# Editing a nanobody against the growth inhibitor PemK

The site on the bacterial growth inhibitor PemK posed a problem of mixed chemistry. It consisted largely of loops in which lysines and arginines lay among glycines, threonines and an exposed tyrosine. A binder had to accommodate charge, polar groups and nonpolar surface side by side.

Target sequence: MRRGDIILCALQGDYGKPRPAVVVQTDIVNETHESITLCPLTTHLIDASLFRISILPGKQSGLKQTSQVMVDKITSQKRVKLREKIGELTIDQLKKINAALRFWQDLN

Starting nanobody: QVQLVESGGGLVQPGGSLRLSCAASGFTLSDYAMSWVRQAPGEGFEWVSSIDIGGTTEDGDSAKGRFTTSRDDAKNTLYLQMSNLQPEDTGVYYCATDDDYSLDRESSSWGQGTQVTVSS

Modelled complex:
């Protein structure tokens, strides 16, 4: 599991239904840390490109519909509750996620 | 006005079967992904089964091999066929618009629920 992977997991408010989410945690600890930091995806698209990053469906992403990564809903989940990887971000998409995280959390 | 009405619940013995219905009005049901969710007495909500816009179903662990979600577009109605029911399946069953968004969104529509009781 690596940063930029799109994985299925059940998050708060989904009652156990798996939804796609993007791994945003550093790769240094992804193999051993008990929890994983994630940004969930949604198909409810809004015009907020500073913290909502659009991802197209297809083989690369594993998504069925155009979705947005919700940087504003960043959360964590126990490693053991994550399900399969369905896809991954491109390098350019991950750069956009990085910029959105810096914006949302007011970092340099 | 968007409305979902569940029916078909009741009292059944262990090993029995029920078919739940969810009648939609005010919108076209097949334009949305739909989910069945249940709540046992004193417990939180548990996702049971879903059907996407294309008609593909996905089942939660508790429903696999026993429950089948389907819909009838002509009747604008969602169904949950339940078989081999056990006491642990007792609860209120709701249908909800899923739309591949979170079930916990403010804009999600939920029905009022139908009671399923499995006891000897």

Residues are numbered sequentially along each chain, not by an antibody scheme. All structures and effects on binding were computed, and none was measured. Each trial was made on, and compared with, the template, meaning the best design up to that point.

In the starting design, binder framework residues Phe45, Trp47 and Trp110 packed on target Tyr15, as did Leu103 of CDR3. Binder Asp98 formed salt bridges with target Lys17 and Arg19, while binder Asp100 and Tyr101 lay against target Thr43.

## Trial 1: Ser35 to Gln and Ser50 to Glu

With Ser35 to Gln and Ser50 to Glu, the binder was predicted to hold the target far less firmly. Ser35 in CDR1 had grazed target Lys17, and Ser50 in CDR2 had hydrogen-bonded to it. The variant could not be placed reliably. Although glutamate complements lysine in charge, the longer side chains may have crowded this spot.

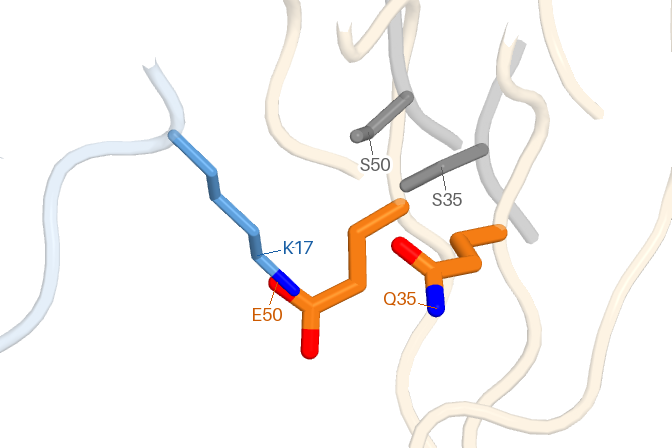
Ser35 to Gln and Ser50 to Glu near target Lys17, with old side chains gray, new ones orange and target residues blue. The close-ups each come from a single predicted structure, whose polar contacts are dashed; the text goes by what most predictions agree on, which may be fewer bonds.

## Trial 2: Asp99 to Asn and Asp104 to Leu

For Asp99 to Asn and Asp104 to Leu, both in CDR3, predicted binding was essentially unaffected. Asn99 brushed target Thr43 and His44, where the aspartate had made no steady contact. Leu104 gave up a backbone hydrogen bond and packing with target Gly13 but packed on Tyr15, perhaps an even exchange. Neither edit was kept.

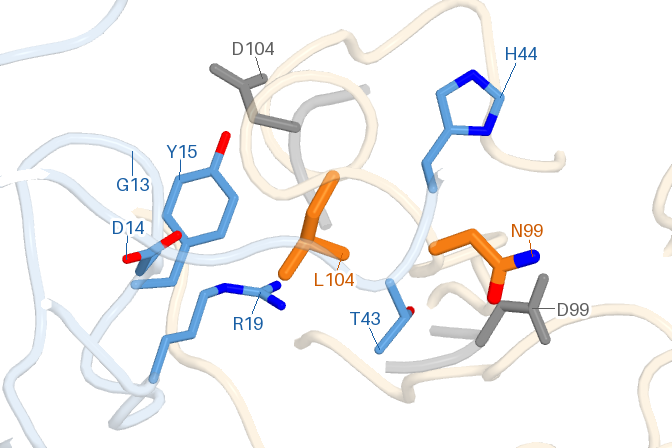
Asp99 to Asn and Asp104 to Leu, with target Gly13, Tyr15, Thr43 and His44.

## Trial 3: Arg105 to Val

The Arg105 to Val variant showed little change in predicted binding. Neither side chain at this CDR3 position touched the target steadily. Elsewhere, binder Ser35 gained contact with target Tyr15, and binder Asp100 a backbone hydrogen bond to target Arg19, without evident benefit. The template stood.

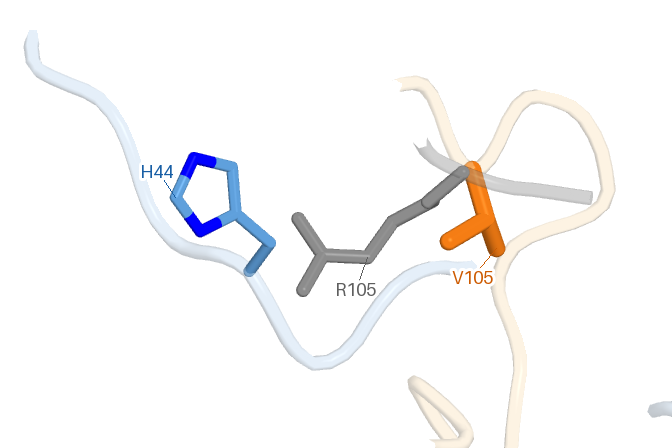
Arg105 to Val, with target His44.

## Trial 4: Leu103 to Pro

Against the template, Leu103 to Pro was predicted roughly to tie on binding. Leucine had packed on target Tyr15, whereas proline only skimmed Gln12 and Gly13. New hydrogen bonds, from binder Ser35 to target Tyr15 and from the binder Asp99 backbone to target Arg19, may have compensated. Leucine stayed.

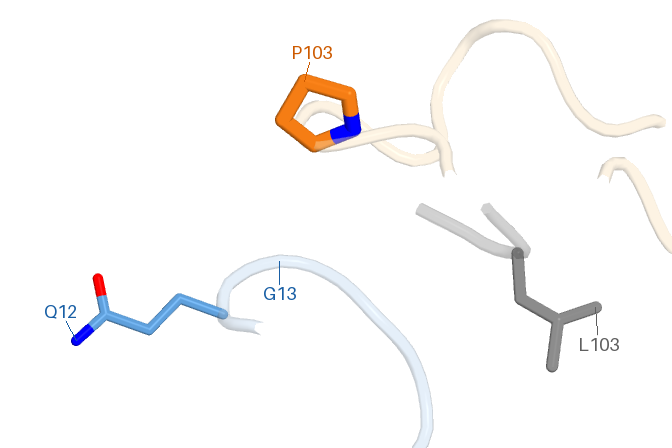
Leu103 to Pro near target Gln12 and Gly13, with the old binder laid onto the new pose.

## Trial 5: Asp98 to Tyr, Tyr101 to Gln and Ser102 to Lys

The combination of Asp98 to Tyr, Tyr101 to Gln and Ser102 to Lys was predicted to be strongly affinity-reducing. No dependable pose emerged. The edits removed the carboxylate paired with target Lys17 and Arg19, removed the ring against Thr43, and put a positive charge near Arg19. Any of these could have contributed.

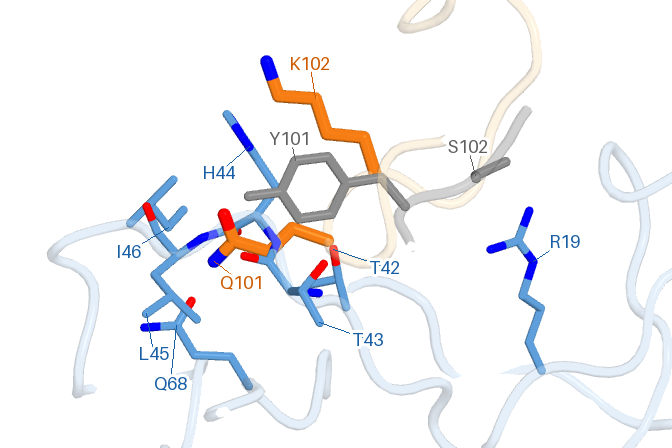
Tyr101 to Gln and Ser102 to Lys, laid onto the earlier pose near target Arg19, Thr42 and Thr43.

## Trial 6: Glu58 to Leu, Tyr101 to His and Arg105 to Leu

As for Glu58 to Leu, Tyr101 to His and Arg105 to Leu, the modelled binder ended up binding about as well as before. Leu58 in CDR2 packed on target Pro18, which glutamate had only grazed, and Leu105 reached target Tyr15. His101 lay against target Thr42 instead of Thr43. The added nonpolar contact brought no net gain, and the edits were dropped.

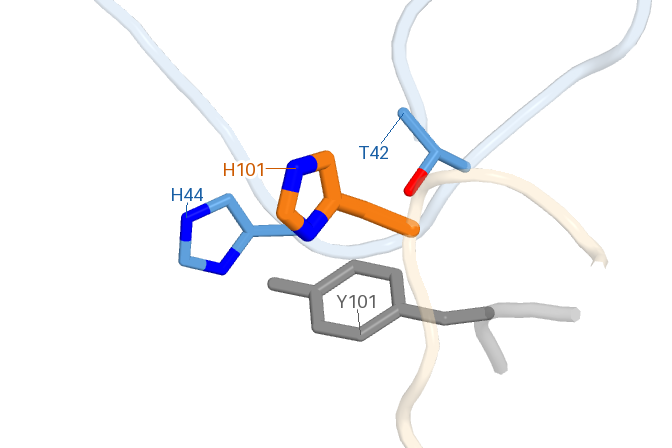
Tyr101 to His near target Thr42 and His44, with the old binder laid onto the new pose.

## Trial 7: Asp100 to Pro

With Asp100 to Pro, the binder was predicted to hold the target less firmly. The aspartate had rested on target Thr43, and the variant's position was uncertain. Proline removes both the carboxylate and the backbone NH and restricts the chain, which may not have suited this part of CDR3.

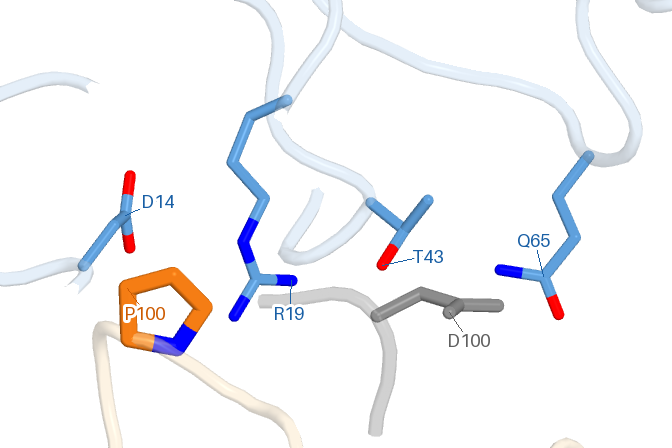
Asp100 to Pro, laid onto the earlier pose near target Arg19 and Thr43.

## Trial 8: Met34 to Ala and Gly54 to Asp

With Met34 to Ala and Gly54 to Asp, predicted binding improved. Position 34 in CDR1 made no steady target contact before or after. In CDR2, Asp54 formed a salt bridge with target Lys64, where glycine had offered no partner. This was a plausible source of the gain, though the edits were not tested separately.

Contacts also shifted elsewhere. Binder Tyr101 gained packing on target Arg19 and a hydrogen bond to Ser67, and the binder Leu103 backbone bonded to target Asp14. Binder Ser50 lost its hydrogen bond to target Lys17, and binder Asp98 its salt bridge to target Arg19. This variant became the template.

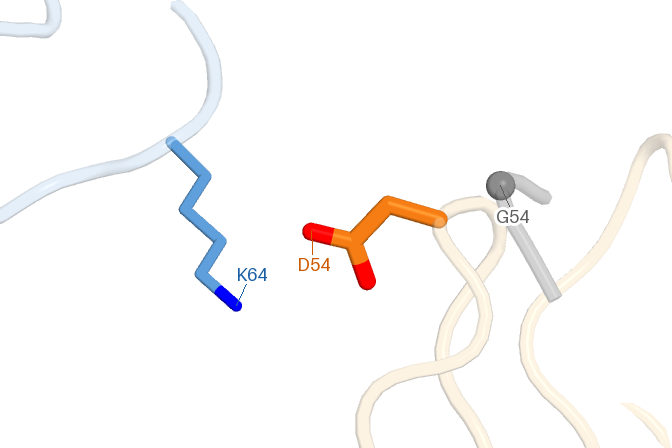
Gly54 to Asp, with target Lys64.

## Trial 9: Asp98 to Asn, Asp100 to Arg and Asp104 to Ser

The variant with Asp98 to Asn, Asp100 to Arg and Asp104 to Ser showed greatly reduced predicted binding. In the template, Asp98 paired with target Lys17, Asp100 hydrogen-bonded to Thr42 and the backbone of Thr43 and His44, and Asp104 bonded backbone to backbone with Gly13. The variant found no trustworthy pose, possibly because CDR3 had become much more positive beside target Lys17 and Arg19.

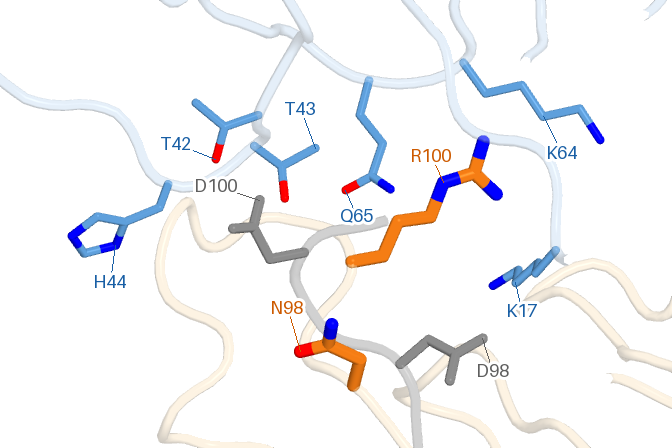
Asp98 to Asn and Asp100 to Arg, laid onto the earlier pose near target Lys17, Thr42, Thr43 and His44.

## Trial 10: Tyr101 to Leu

Against the template, Tyr101 to Leu was predicted to lose on binding. Tyrosine had packed among target Arg19, Pro20, Leu41, Thr42 and Thr43 and hydrogen-bonded to Ser67. Leucine lay against target Tyr15 and Lys17 instead, and the neighboring CDR3 contacts rearranged. The pocket appeared to favor a ring with a polar tip. Histidine had been tolerated in trial 6, but on an earlier template that lacked the Ser67 bond.

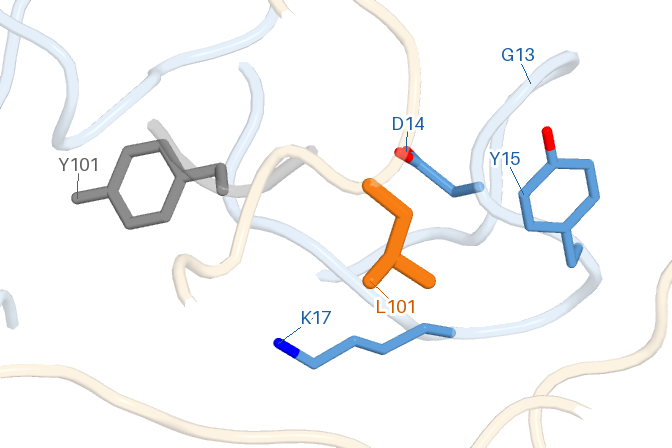
Tyr101 to Leu near target Tyr15 and Lys17, with the old binder laid onto the new pose.

## Trial 11: Asp104 to Gly and Arg105 to Asn

The pairing of Asp104 to Gly with Arg105 to Asn was predicted to be strongly affinity-reducing, and its pose was unresolved. Asp104 had bonded to target Gly13 through its backbone, and Arg105 had only brushed target Tyr15. Both positions had accepted substitutions in the starting design, so these contacts explained little. Glycine may have made the loop too flexible.

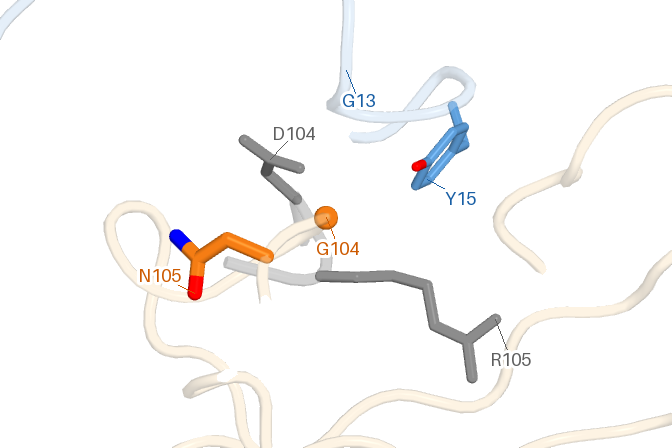
Asp104 to Gly and Arg105 to Asn, laid onto the earlier pose near target Gly13 and Tyr15.

## Trial 12: Asp99 to Gln, Tyr101 to Lys and Ser102 to Asn

As for Asp99 to Gln, Tyr101 to Lys and Ser102 to Asn, the modelled binder ended up binding far worse, without a reliable pose. The Asp99 backbone had hydrogen-bonded to target Thr43, and Ser102 had bonded to target Asp14. Replacing the pocket-filling tyrosine with a positive charge beside target Arg19 was a likely liability, though it was not isolated.

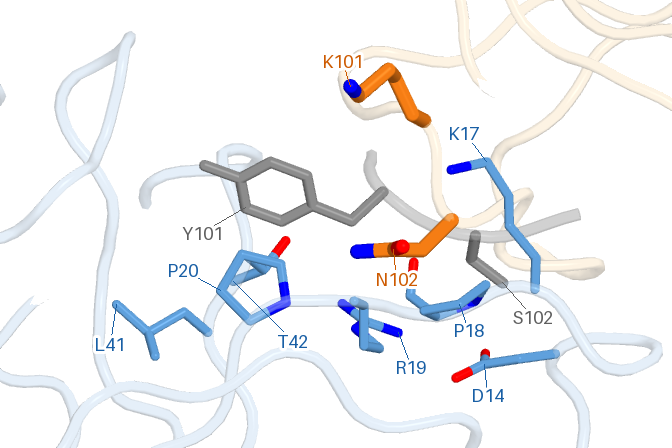
Tyr101 to Lys and Ser102 to Asn, with target Asp14, Arg19, Pro20 and Leu41.

## Trial 13: Ser50 to Gly and Leu103 to Phe

With Ser50 to Gly and Leu103 to Phe, the binder was predicted to hold the target less firmly. Gly50 lost the serine's slight contact with target Lys17. Phe103 packed on target Leu11 and Pro40, whereas leucine had engaged Asp14, Tyr15 and Lys17. Binder Tyr101 lost target Arg19 and Ser67, and binder Phe45 lost target Tyr15. New contacts elsewhere apparently did not repay these losses.

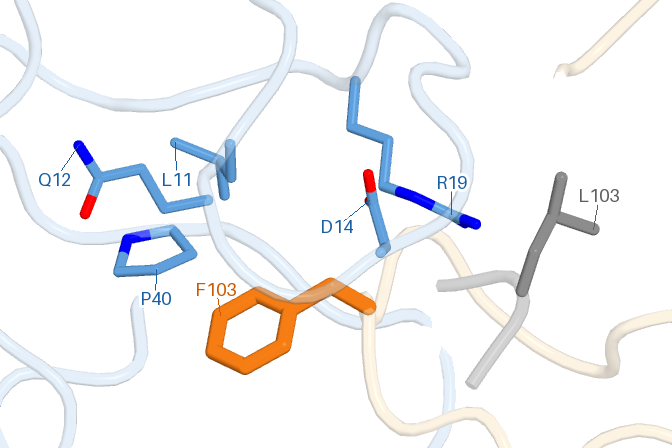
Leu103 to Phe near target Leu11 and Pro40, with the old binder laid onto the new pose.

## Trial 14: Asp98 to Gln, Asp99 to Arg and Asp100 to Pro

With Asp98 to Gln, Asp99 to Arg and Asp100 to Pro, predicted binding suffered severely. The variant could not be positioned with confidence. It lacked the carboxylates that had engaged target Lys17 and the Thr42 to His44 segment, and it included the proline already disfavored alone in trial 7.

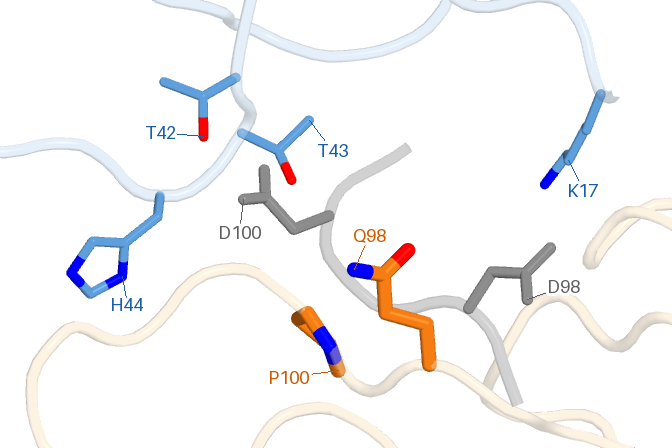
Asp98 to Gln and Asp100 to Pro, laid onto the earlier pose near target Lys17, Thr42, Thr43 and His44.

## Trial 15: Ser50 to Gln and Leu103 to Pro

The variant with Ser50 to Gln and Leu103 to Pro showed much weaker predicted binding and no settled pose. Proline had been neutral in trial 4, but Leu103 had since gained a backbone hydrogen bond to target Asp14, which proline might disrupt. Alternatively, glutamine may have been too large beside target Lys17, as suspected for glutamate in trial 1.

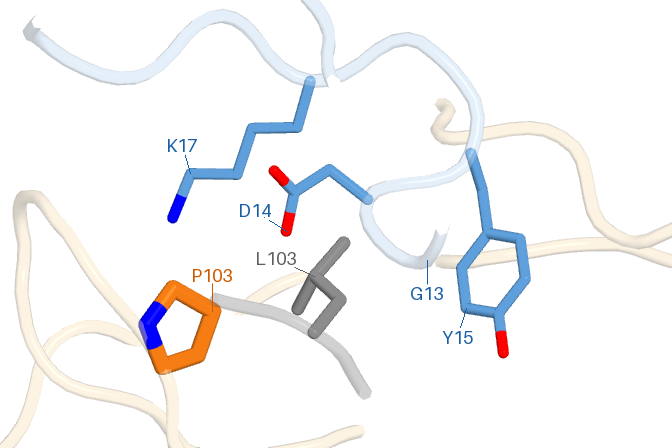
Leu103 to Pro, laid onto the earlier pose near target Asp14, Tyr15 and Lys17.

## Trial 16: Ala33 to Trp, Ile53 to Trp and Glu58 to Tyr

Against the template, the combination of Ala33 to Trp, Ile53 to Trp and Glu58 to Tyr was predicted to win on binding. None of the old residues had touched the target steadily. Trp33 in CDR1 packed on target Lys17. In CDR2, Trp53 packed on target Lys64 and Gln65, and Tyr58 grazed Leu8 and Lys64. Binder Thr56, Asp59 and Asp99 also gained hydrogen bonds, to target Lys64, Arg83 and His44 respectively.

Aromatic rings can cover a lysine's hydrocarbon stem and interact with its charge, which may explain the joint gain. All three edits entered the template.

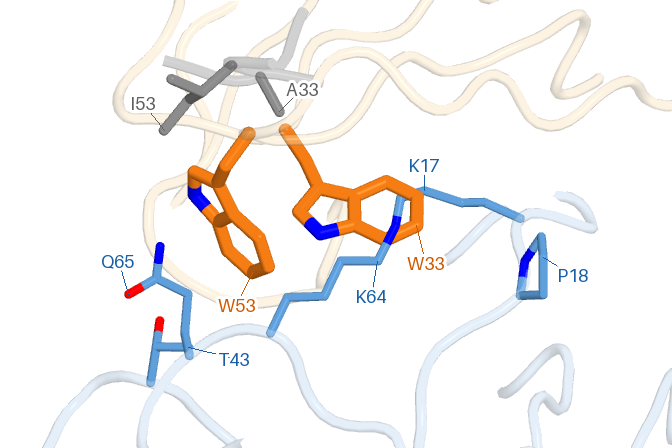
Ala33 to Trp and Ile53 to Trp, with target Lys17, Lys64 and Gln65.

## Trial 17: Ser102 to His

Ser102 to His was predicted to be affinity-enhancing. Serine had hydrogen-bonded to target Asp14, whereas histidine only skimmed Asp14 and Arg19, and binder Asp99 lost its packing on target His44. The contacts did not account for the gain. The edit was retained.

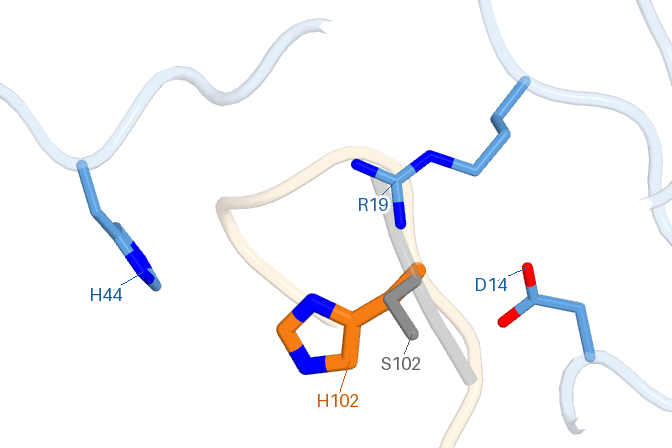
Ser102 to His, with target Asp14, Arg19 and His44.

## The final design

The design from trial 17 was the best overall, with a confidently modelled interface and far better predicted binding than the start. It carried Ala33 to Trp, Met34 to Ala, Ile53 to Trp, Gly54 to Asp, Glu58 to Tyr and Ser102 to His.

Final sequence: QVQLVESGGGLVQPGGSLRLSCAASGFTLSDYWASWVRQAPGEGFEWVSSIDWDGTTYDGDSAKGRFTTSRDDAKNTLYLQMSNLQPEDTGVYYCATDDDYHLDRESSSWGQGTQVTVSS

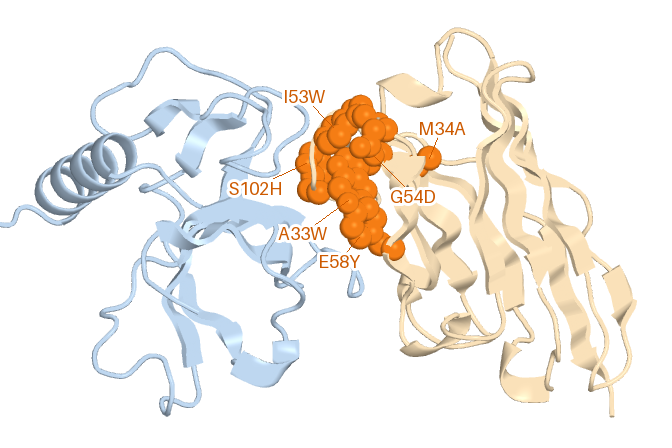
The final complex, with the target pale blue, the binder pale orange and side chains that differ from the start as orange spheres.

## What PemK wants from a binder

The predictions favored designs that enclosed target Tyr15 and Lys17 with nonpolar side chains, supplied by binder Trp33, Phe45, Trp47, Leu103 and Trp110. Around target Lys64 they favored acidic and polar groups, namely binder Asp52, Asp54 and Thr56. Nearby, binder Trp53 lay on target Thr43 and Gln65, and binder Tyr58 on target Leu8. Support for the added aromatics and Asp54 came only from combined edits.

In CDR3, the predictions favored Asp100, which hydrogen-bonded to target Thr42 and Thr43, and Tyr101, whose ring filled the adjacent pocket and whose hydroxyl could reach target Ser67. Histidine was preferred to serine at binder position 102, for reasons that remained unclear.

The clearest changes to avoid were proline at binder position 100 and leucine at 101. Variants that replaced Asp98, introduced lysine or arginine at positions 99 to 102, enlarged Ser50 or put glycine at 104 were also predicted to bind far worse, though always alongside other edits.